A tryptophan in a loop of the target, a PEBP family protein from Candidatus Berkelbacteria, offered the starting antibody Fv both an aromatic ring to lean on and a backbone to hydrogen-bond with. All complexes described here were modeled, and all binding outcomes are predictions drawn from them, not measurements.

Target: MKLVSSDFQNNGELPAKFTCDGEGIWPNLQWSEFPAETKSFTFYLYDPDAPSGNFIHWFLINIPKEIVEIKSDEKPTCDELSNSSGKVGWYPPCPPSGKHRYVFEIFALSVEKLNISEIKNKTDLSSYILDSAQIIGLYQRK

Starting Fv, numbered sequentially along each chain: VH: DVQLKQSGPGLVQPSQSLSITCTVSGFSISVSDFHWVRQSPGKGLEWLGVIWYNGKKLYNAAFISRLTISKDNSKSQVFFKMNSLQANDTGIYYCGRAGPSFIKIYWGQGTSVTVSS VL: DIQMTQTTSSLSASLGDRVTISCRASQDIFDILNWYQQKPDGTVKLLIYYADMLDSGVPSRFSGSGSGTDYSLTISNLEQEDIATYFCQQDKGTPLTFGGGTKLEIK

This is the structural model for those sequences.
């Protein structure tokens, strides 16, 4: 499985437009080379370098198997779960200090639909995961 | 270049409804959050509610019984409706645009509303 | 609800002066604080976000500082166009809440 972006390279700098210092929108993301038995996707963005540890920025479940991209100008087709600020949906990268890793992950799942009430974090997915991929963006505020 | 233009009546009779439309240009509203804020002489700036980019809404508890926020992505418009206005609802009503779950808020020009008796 | 307090409701200062406007939160807001300028005609402009970050196109004579519960806006080299009311606002939690405002006049 592969995950790529037209906006940044793996372990490259995340452009400021996708952060609190810019427009604060999400980047374009595309995935491919997933198992044929895939029934849905889950997307997860987190910051392992946050002071609180593993800050969840975006958590999407129930992405239909026909959908292989996230466009920056369009609301994703999915169910959105809470980020670590307590709000549902996207929370832009905004590291309080230092250079942080922003880990974008895609999971190919063996089930068509997850129950929103039963999923709190990515560890709740482990029995359904067929394959996964990640891309890492680095960002430091000036 | 993002612009927010507000329209709606400036004079409202007691017990009537207020409707304001916030029209957005230069940016897709499908990836933006929209806040509503008013300023009144007695209470200063008050947050009234939000419609997030994903269509979810949250209202200030003091207004939840009489407030409706909605949007039409195809028209690039956000709608505010408040029922049962009284004299203490007189003030300036603003729409504010933020990026998705983003703290920076850019304000419309405001709509001055007078509830006359 | 998180209360925001600006204890100074009005300031009078001369052109070229430096002024500091204070804002206090009722609890830690983790620098999730904005400063706004409201002109006499009612137009509102974002100046500072995340306590100390200058928004694009805002003159460098504006600066923000503070952390925890205590925040400040500083305006150096006051100009005539700086006649306005200045508000702080927190977004740590809903409802979003604002300070009472500080009206700045040039004498």
């Amino acid at each position: 499985m592969k995950l790529v972006s037209s906006d940044f390279q793996n372990n490259g700098e995340l452009p400021a437009k996708f952060t609190c210092d810019g427009e604060g929108i999400w980047p374009n993301l595309q995935w491919s080379e997933f198992p044929a038995e895939t029934k849905s996707f889950t997307f997860y963005l987190y910051d392992p370098d946050a002071p609180s540890g593993n800050f969840i920025h975006w958590f999407l479940i129930n992405i239909p198997k026909e959908i292989v991209e996230i466009k920056s100008d369009e609301k994703p087709t999915c169910d959105e779960l809470s980020n670590s600020s307590g709000k549902v949906g996207w929370y832009p990268p905004c590291p309080p200090s230092g250079k942080h890793r922003y880990v974008f992950e895609i999971f190919a799942l063996s089930v068509e639909k997850l129950n929103i009430s039963e999923i709190k974090n990515k560890t709740d997915l482990s029995s359904y995961i067929l394959d996964s991929a990640q891309i890492i963006g680095l960002y430091q505020r000036k | 270049d993002v612009q927010l233009k507000q329209s709606g009546p400036g004079l409202v009779q007691p017990s009537q409804s207020l409707s304001i439309t916030c029209t957005v240009s230069g940016f897709s509203i499908s990836v933006s959050d929209f806040h509503w804020v008013r300023q009144s002489p007695g209470k200063g700036l008050e947050w009234l509610g939000v419609i997030w980019y994903n269509g979810k809404k949250l209202y200030n508890a003091a207004f939840i019984s009489r407030l409706t926020i909605s949007k039409d992505n195809s028209k690039s418009q956000v709608f505010f409706k408040m029922n049962s206005l009284q004299a203490n609802d007189t003030g300036i009503y603003y729409c504010g645009r933020a990026g998705p779950s983003f703290i920076k808020i850019y304000w419309g020009q405001g709509t001055s509303v007078t509830v006359s008796s | 609800d998180i209360q925001m307090t600006q204890t100074t409701s009005s300031l009078s200062a001369s052109l070229g002066d430096r002024v500091t406007i204070s804002c206090r939160a009722s609890q830690d807001i983790f620098d999730i604080l904005n400063w706004y300028q409201q002109k006499p005609d009612g137009t509102v402009k974002l100046l500072i976000y995340y306590a100390d970050m200058l928004d694009s196109g805002v003159p460098s004579r504006f600066s923000g500082s503070g952390s925890g519960t205590d925040y400040s806006l500083t305006i150096s080299n006051l100009e005539q166009e700086d006649i306005a009311t200045y508000f702080c606002q927190q977004d740590k939690g809903t409802p979003l809440t604002f300070g009472g405002g500080t009206k700045l006049e040039i004498k």

That tryptophan, Trp90, lay against heavy Tyr53 and Pro100, both of which also touched target Trp26. Nearby, heavy Phe102 and light Tyr50 met target Cys20. Each trial mutated the template, meaning the best design so far.

Trial 1 made heavy Phe27Tyr and Ser30Ala in CDR-H1. The phenylalanine had grazed target Glu23 and Ile25, and the serine target Asp73, Glu74 and Lys75. The variant underperformed in silico. It had no reliable pose, and such faint original contacts did not explain the loss.

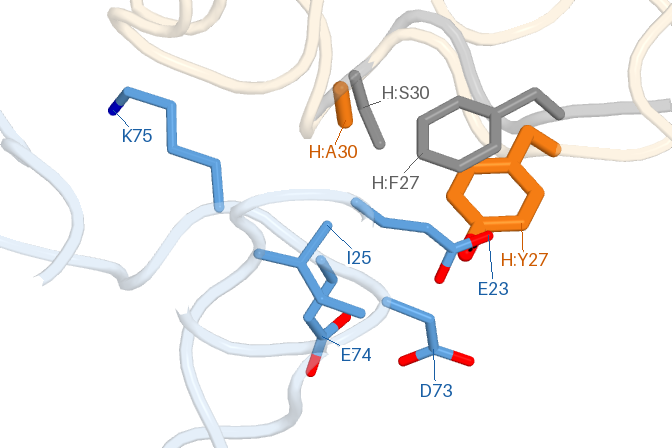
Heavy Phe27Tyr and Ser30Ala near target Glu23, Ile25 and Asp73, with old side chains gray, new ones orange and target residues blue. In every panel, a dashed line is a polar contact in that particular model; only those that persist from model to model count as bonds in the text.

Trial 2 paired heavy Val31Tyr with light Tyr50Asp. The valine had rested on target Trp26, Asp73 and Glu74, while the CDR-L2 tyrosine covered target Cys20 and Cys94 and hydrogen-bonded to target Tyr91. Predicted binding was greatly reduced. No dependable complex emerged; the larger residue may have crowded its site, or aspartate may have been a poor cover for the cysteines.

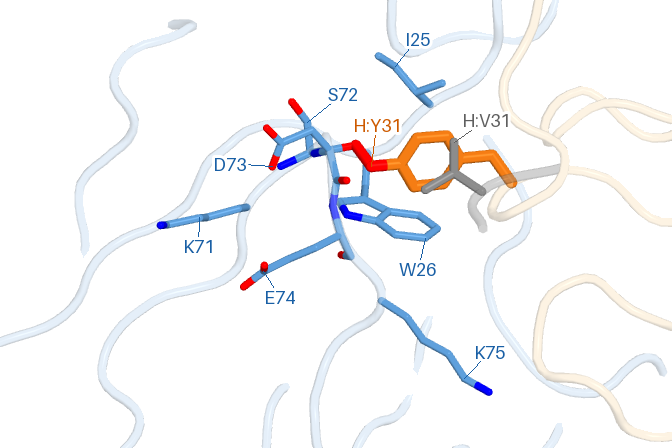
Heavy Val31Tyr beside target Trp26, Asp73 and Glu74.

Trial 3 combined heavy Ser101Gly, in CDR-H3, with light Met53Phe, in CDR-L2. The serine had hydrogen-bonded to the backbone of target Trp90, and the methionine had lain against target Arg141. The calculation favored the pair, which became the template. Glycine only brushed target Trp90, Tyr91 and Pro92, phenylalanine kept the Arg141 contact, and heavy Val31 gained one with target Ile25. An aromatic face may suit arginine's flat, charged end, or glycine may have eased the loop's fit.

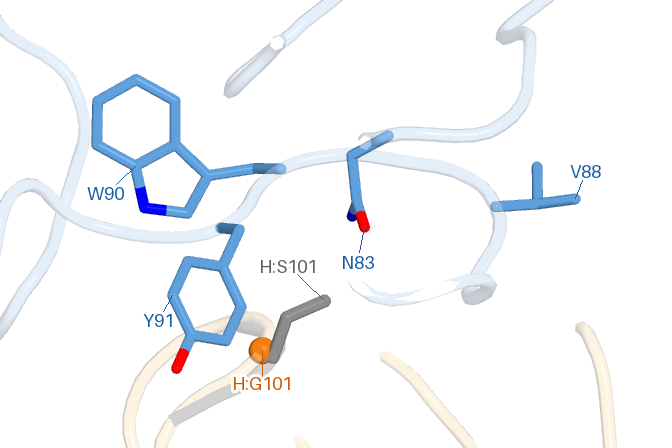
Heavy Ser101Gly near target Trp90 and Tyr91.

In trial 4 came heavy Pro100Leu and light Phe53Glu. The CDR-H3 proline had nestled among target Gly24, Ile25, Trp26 and Trp90, and the phenylalanine against target Arg141. This variant underperformed badly in silico. Its placement was uncertain, despite the salt bridge glutamate might have offered. Loss of either proline's compact rigidity or the aromatic face could have been responsible.

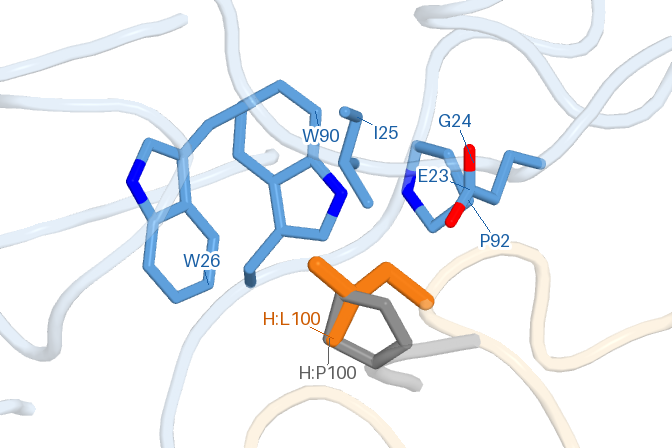
Heavy Pro100Leu among target Gly24, Ile25, Trp26 and Trp90.

Trial 5 exchanged aromatics through heavy Tyr53Phe and Phe102Trp. The CDR-H2 tyrosine had touched target Trp26, Glu80 and Trp90, hydrogen-bonding to Glu80 and the Trp90 backbone. The CDR-H3 phenylalanine had sat on target Cys20 and Pro92. The combination was predicted to be very harmful. No trustworthy pose resulted, perhaps because phenylalanine lacks the bonding hydroxyl or because tryptophan needed more room.

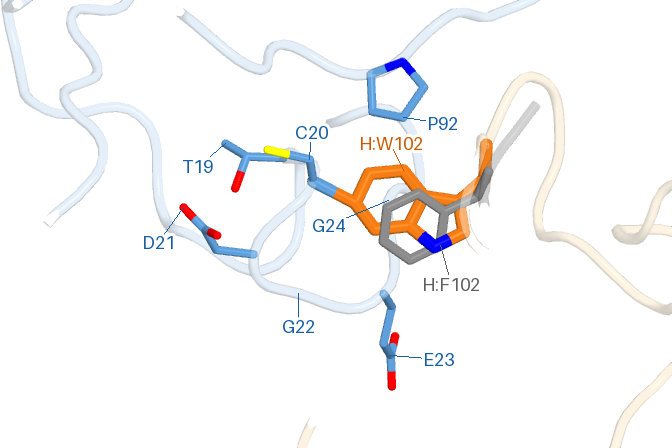
Heavy Phe102Trp near target Cys20 and Pro92.

Trial 6 introduced light Tyr49Gln and Phe53Asn. The framework tyrosine had both leaned on and hydrogen-bonded to target Asp21, and the phenylalanine had met target Arg141. The calculation strongly disfavored the variant. It could not be placed with confidence. Amides can hydrogen-bond, but probably could not replace the broad surfaces of the rings.

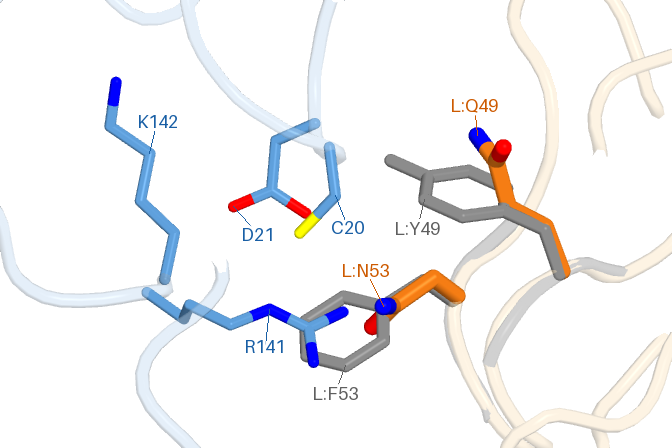
Light Tyr49Gln and Phe53Asn, overlaid on the earlier pose, near target Asp21 and Arg141.

Heavy Lys104Arg and light Phe53Lys made up trial 7. The CDR-H3 lysine had only skimmed target Cys20, Asp21 and Gly22, while the phenylalanine adjoined target Arg141. Predicted binding fell sharply. The pose was unresolved; the new lysine may have repelled Arg141, or arginine's wider tip may have fitted poorly at heavy 104.

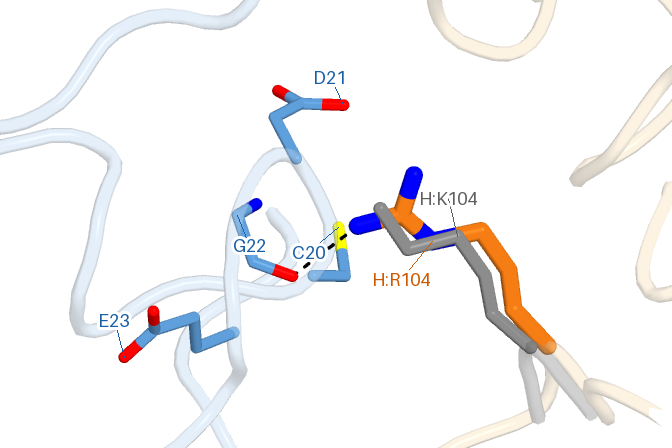
Heavy Lys104Arg beside target Cys20, Asp21 and Gly22.

Trial 8 tested heavy Lys56Asp in CDR-H2 and heavy Gly99Ser in CDR-H3. The old residues had made slight contact with target Val88 and Glu23, respectively. Together the mutations were predicted to be highly harmful. No convincing complex was obtained, and the small contacts at stake did not account for that, although a charge reversal on the loop that faces target Glu80 could have mattered.

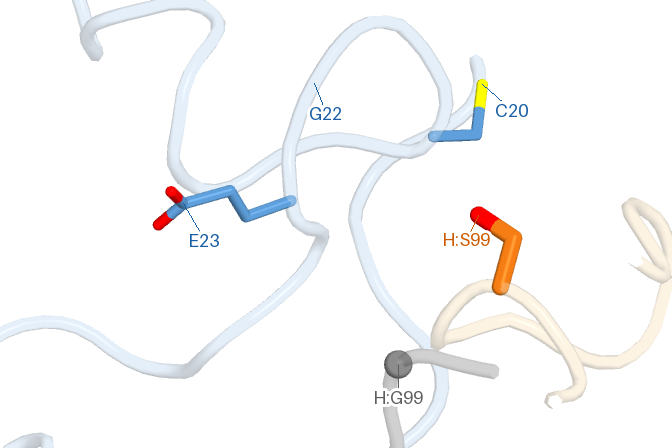
Heavy Gly99Ser near target Gly22 and Glu23.

Trial 9 brought heavy Asn54Arg and light Tyr49His. The CDR-H2 asparagine had hydrogen-bonded to target Glu80, and the tyrosine to target Asp21. The variant fell far short of the template in silico. It lacked a reliable pose. Both replacements can partner acids, but arginine may have been too long or histidine too short.

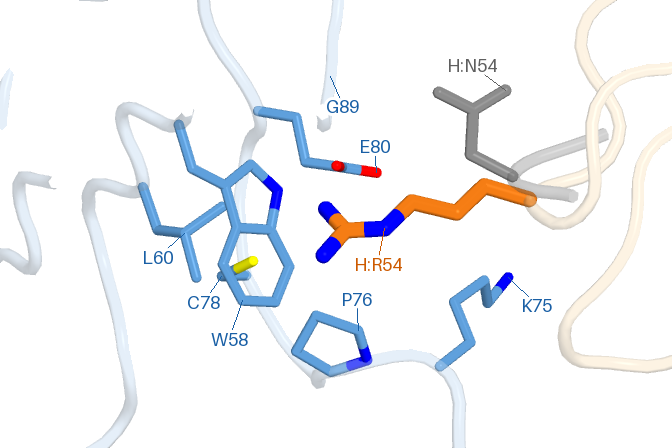
Heavy Asn54Arg, overlaid on the earlier pose, near target Lys75 and Glu80.

Trial 10 made the single mutation heavy Ile105Leu, at a CDR-H3 position with no consistent target contact. Predicted binding improved, and the variant became the template. Leucine also stayed clear of the target, but heavy Phe102 gained contact with target Tyr91 and Cys94, and heavy Lys104 hydrogen-bonded to the backbone of target Cys20. Moving the side chain's branch away from the backbone probably let the loop settle differently.

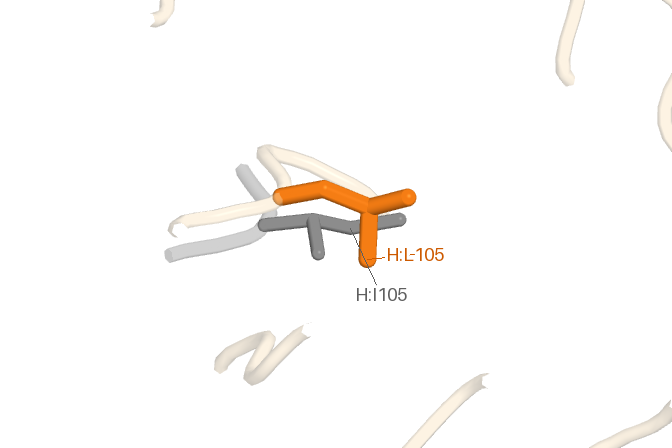
Heavy Ile105Leu, with no target residue close enough to draw.

In trial 11, heavy Lys104Ala alone shortened the residue that now bonded to the target Cys20 backbone. The calculation heavily disfavored it. No credible pose remained. Alanine has neither lysine's reach nor its charged amine, so losing that hydrogen bond, and perhaps an attraction to nearby target Asp21, was the likely cause.

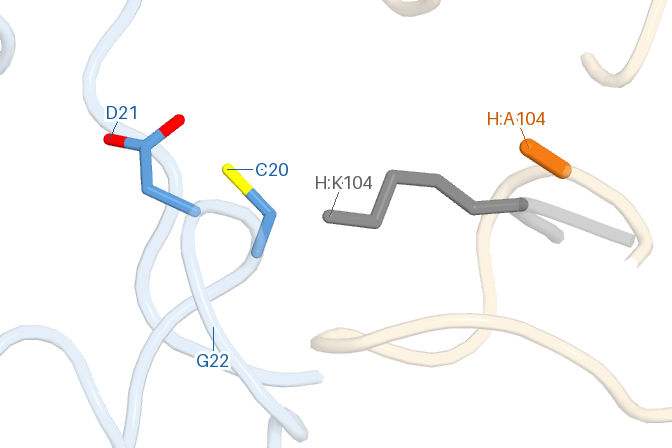
Heavy Lys104Ala, overlaid on the earlier pose, near target Cys20 and Asp21.

Trial 12 was heavy Ser28Gln, where the CDR-H1 serine had just reached target Asp73. Predicted binding was essentially unchanged, and the template was kept. Glutamine made the same glancing contact, suggesting a rim position where a longer polar side chain added little.

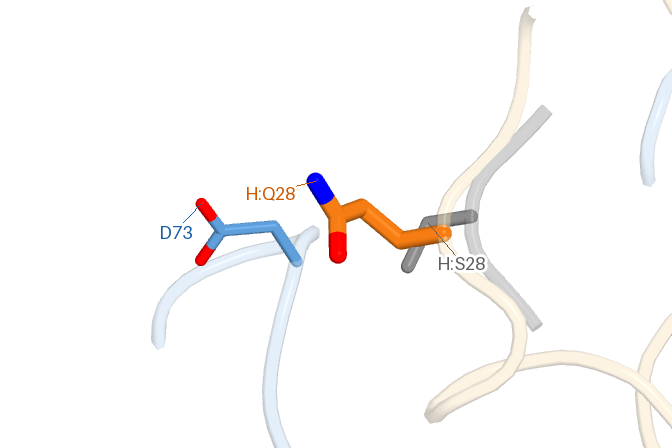
Heavy Ser28Gln near target Asp73.

Trial 13 joined heavy Ser30Arg to heavy Gly55Asp. The serine by now hydrogen-bonded to the backbone of target Asp73, whereas the CDR-H2 glycine had no lasting target contact. The pair outperformed the template in silico and replaced it. Arginine merely grazed Asp73, and the new aspartate stayed off the target, so contacts did not explain the gain. Longer-range attraction to Asp73 or a steadier CDR-H2 turn was possible.

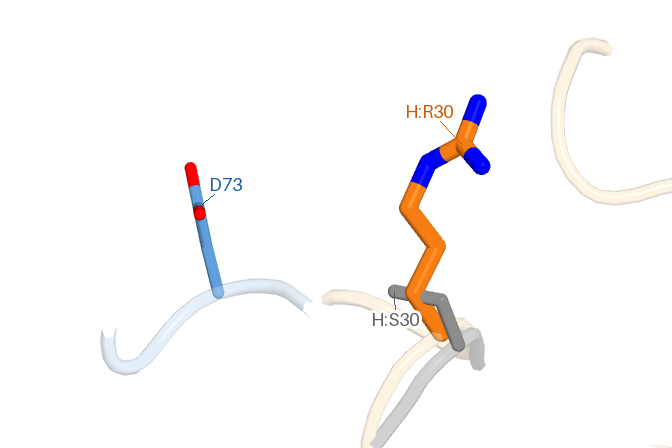
Heavy Ser30Arg near target Asp73.

Trial 14 made heavy Asn54Trp and Pro100Val. The asparagine had bonded to target Glu80, and the proline had occupied its niche by target Trp26 and Trp90. Predicted binding was much reduced. The complex was poorly defined. Tryptophan may have overwhelmed a small polar site, while valine, though near proline in size, cannot constrain the backbone as proline does.

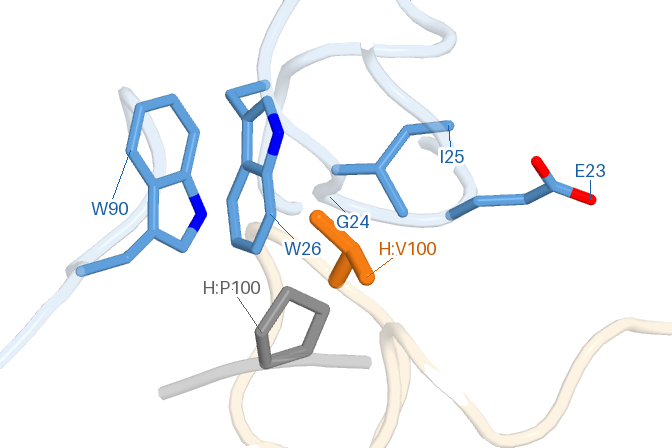
Heavy Pro100Val, overlaid on the earlier pose, near target Trp26 and Trp90.

Trial 15 returned to heavy Gly99Ser, this time with heavy Ile103Thr. The glycine had brushed target Glu23, and the CDR-H3 isoleucine had no persistent contact. The pair was predicted to be harmless but no real help, so the template stayed. Serine hydrogen-bonded to the Glu23 backbone and threonine grazed target Lys87. Heavy Asn54 also met target Lys75, and light Asp91 formed a salt bridge with Lys87. These polar gains may only have repaid the cost of displacing water. Serine's acceptance here cast suspicion on heavy Lys56Asp in trial 8, though the template had since changed.

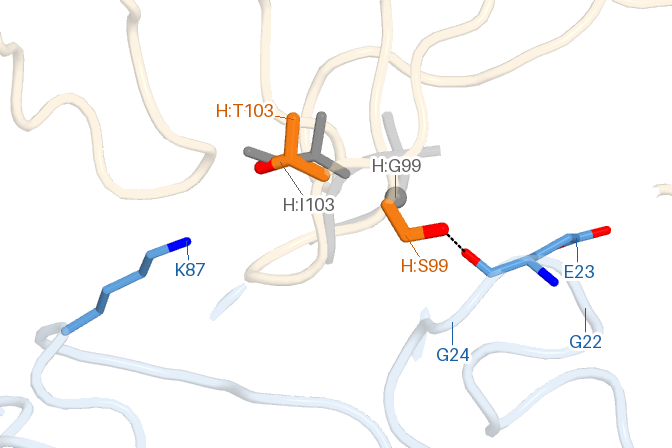
Heavy Gly99Ser and Ile103Thr near target Glu23 and Lys87.

Trial 16 put heavy Ser28His and Val31Trp into CDR-H1. The serine had skimmed target Asp73, and the valine had fitted against target Ile25, Trp26 and Asp73. The variant was strongly disfavored by the calculation. It gave no dependable pose. Since heavy 28 had tolerated glutamine, crowding at heavy 31 seemed likelier, in keeping with the earlier tyrosine there.

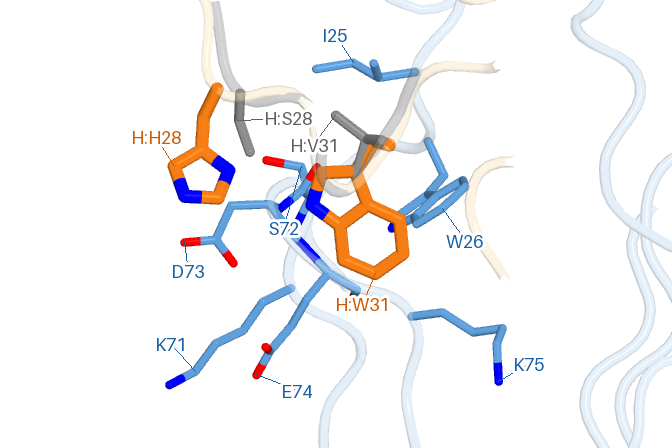
Heavy Ser28His and Val31Trp, overlaid on the earlier pose, near target Ile25, Trp26 and Asp73.

Trial 17 combined heavy Tyr53Leu and Pro100Trp. Both old residues had touched target Trp26 and Trp90, and the tyrosine had also hydrogen-bonded to target Glu80 and the Trp90 backbone. The variant underperformed by a wide margin in silico. Its pose was uncertain. Leucine could not make those bonds, and tryptophan probably overfilled proline's place.

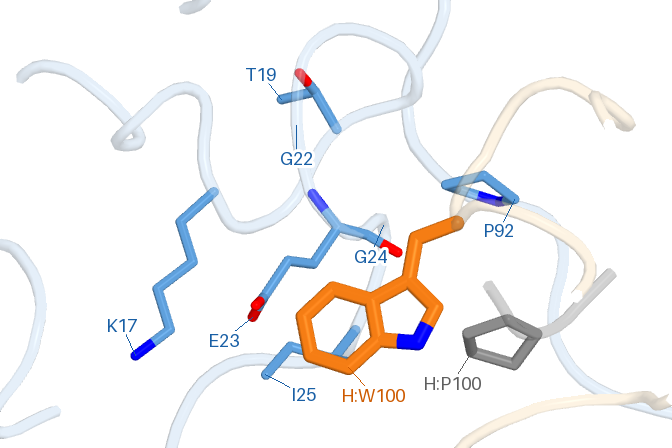
Heavy Pro100Trp near target Gly24, Ile25 and Pro92.

The best design overall came from trial 13 and carried heavy Ser30Arg, Gly55Asp, Ser101Gly and Ile105Leu, with light Met53Phe. It far outperformed the starting Fv in silico, and its interface was modeled with confidence.

Final design: VH: DVQLKQSGPGLVQPSQSLSITCTVSGFSIRVSDFHWVRQSPGKGLEWLGVIWYNDKKLYNAAFISRLTISKDNSKSQVFFKMNSLQANDTGIYYCGRAGPGFIKLYWGQGTSVTVSS VL: DIQMTQTTSSLSASLGDRVTISCRASQDIFDILNWYQQKPDGTVKLLIYYADFLDSGVPSRFSGSGSGTDYSLTISNLEQEDIATYFCQQDKGTPLTFGGGTKLEIK

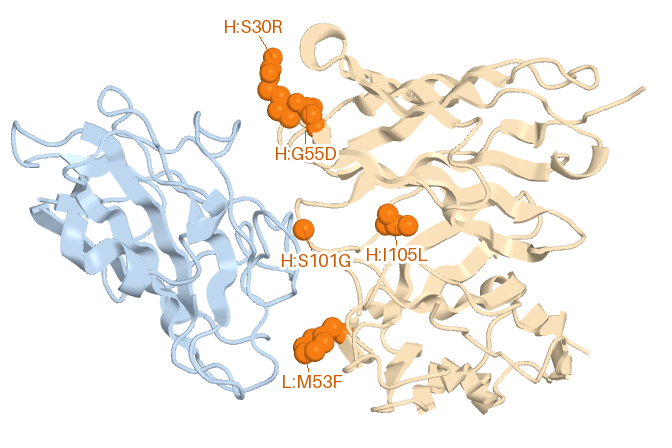
The final complex, with the target pale blue, the binder pale orange and side chains that differ from the start as orange spheres.

Against this target, the predictions favored compact residues beside Trp26: valine at heavy 31 and proline at heavy 100, the latter also meeting target Trp90. They favored tyrosine at heavy 53, supplying both ring and hydroxyl, and a short amide at heavy 54 for target Glu80. Around target Cys20, they favored phenylalanine at heavy 102 and a lysine at heavy 104 that reached the backbone, apparently helped by leucine at heavy 105. On the light chain, they favored aromatics: Tyr49 for target Asp21, Tyr50 for target Cys94 and Arg141, and Phe53 for Arg141.

The calculations argued against bulky rings at heavy 31, replacing heavy Pro100, losing the heavy Tyr53 hydroxyl, shortening heavy Lys104, and putting polar or charged residues in place of the light chain aromatics. Only the heavy Lys104 warning rested on a lone mutation; the others were inferred from pairs. The predicted gains came from changes around the core contacts that left those side chains in place.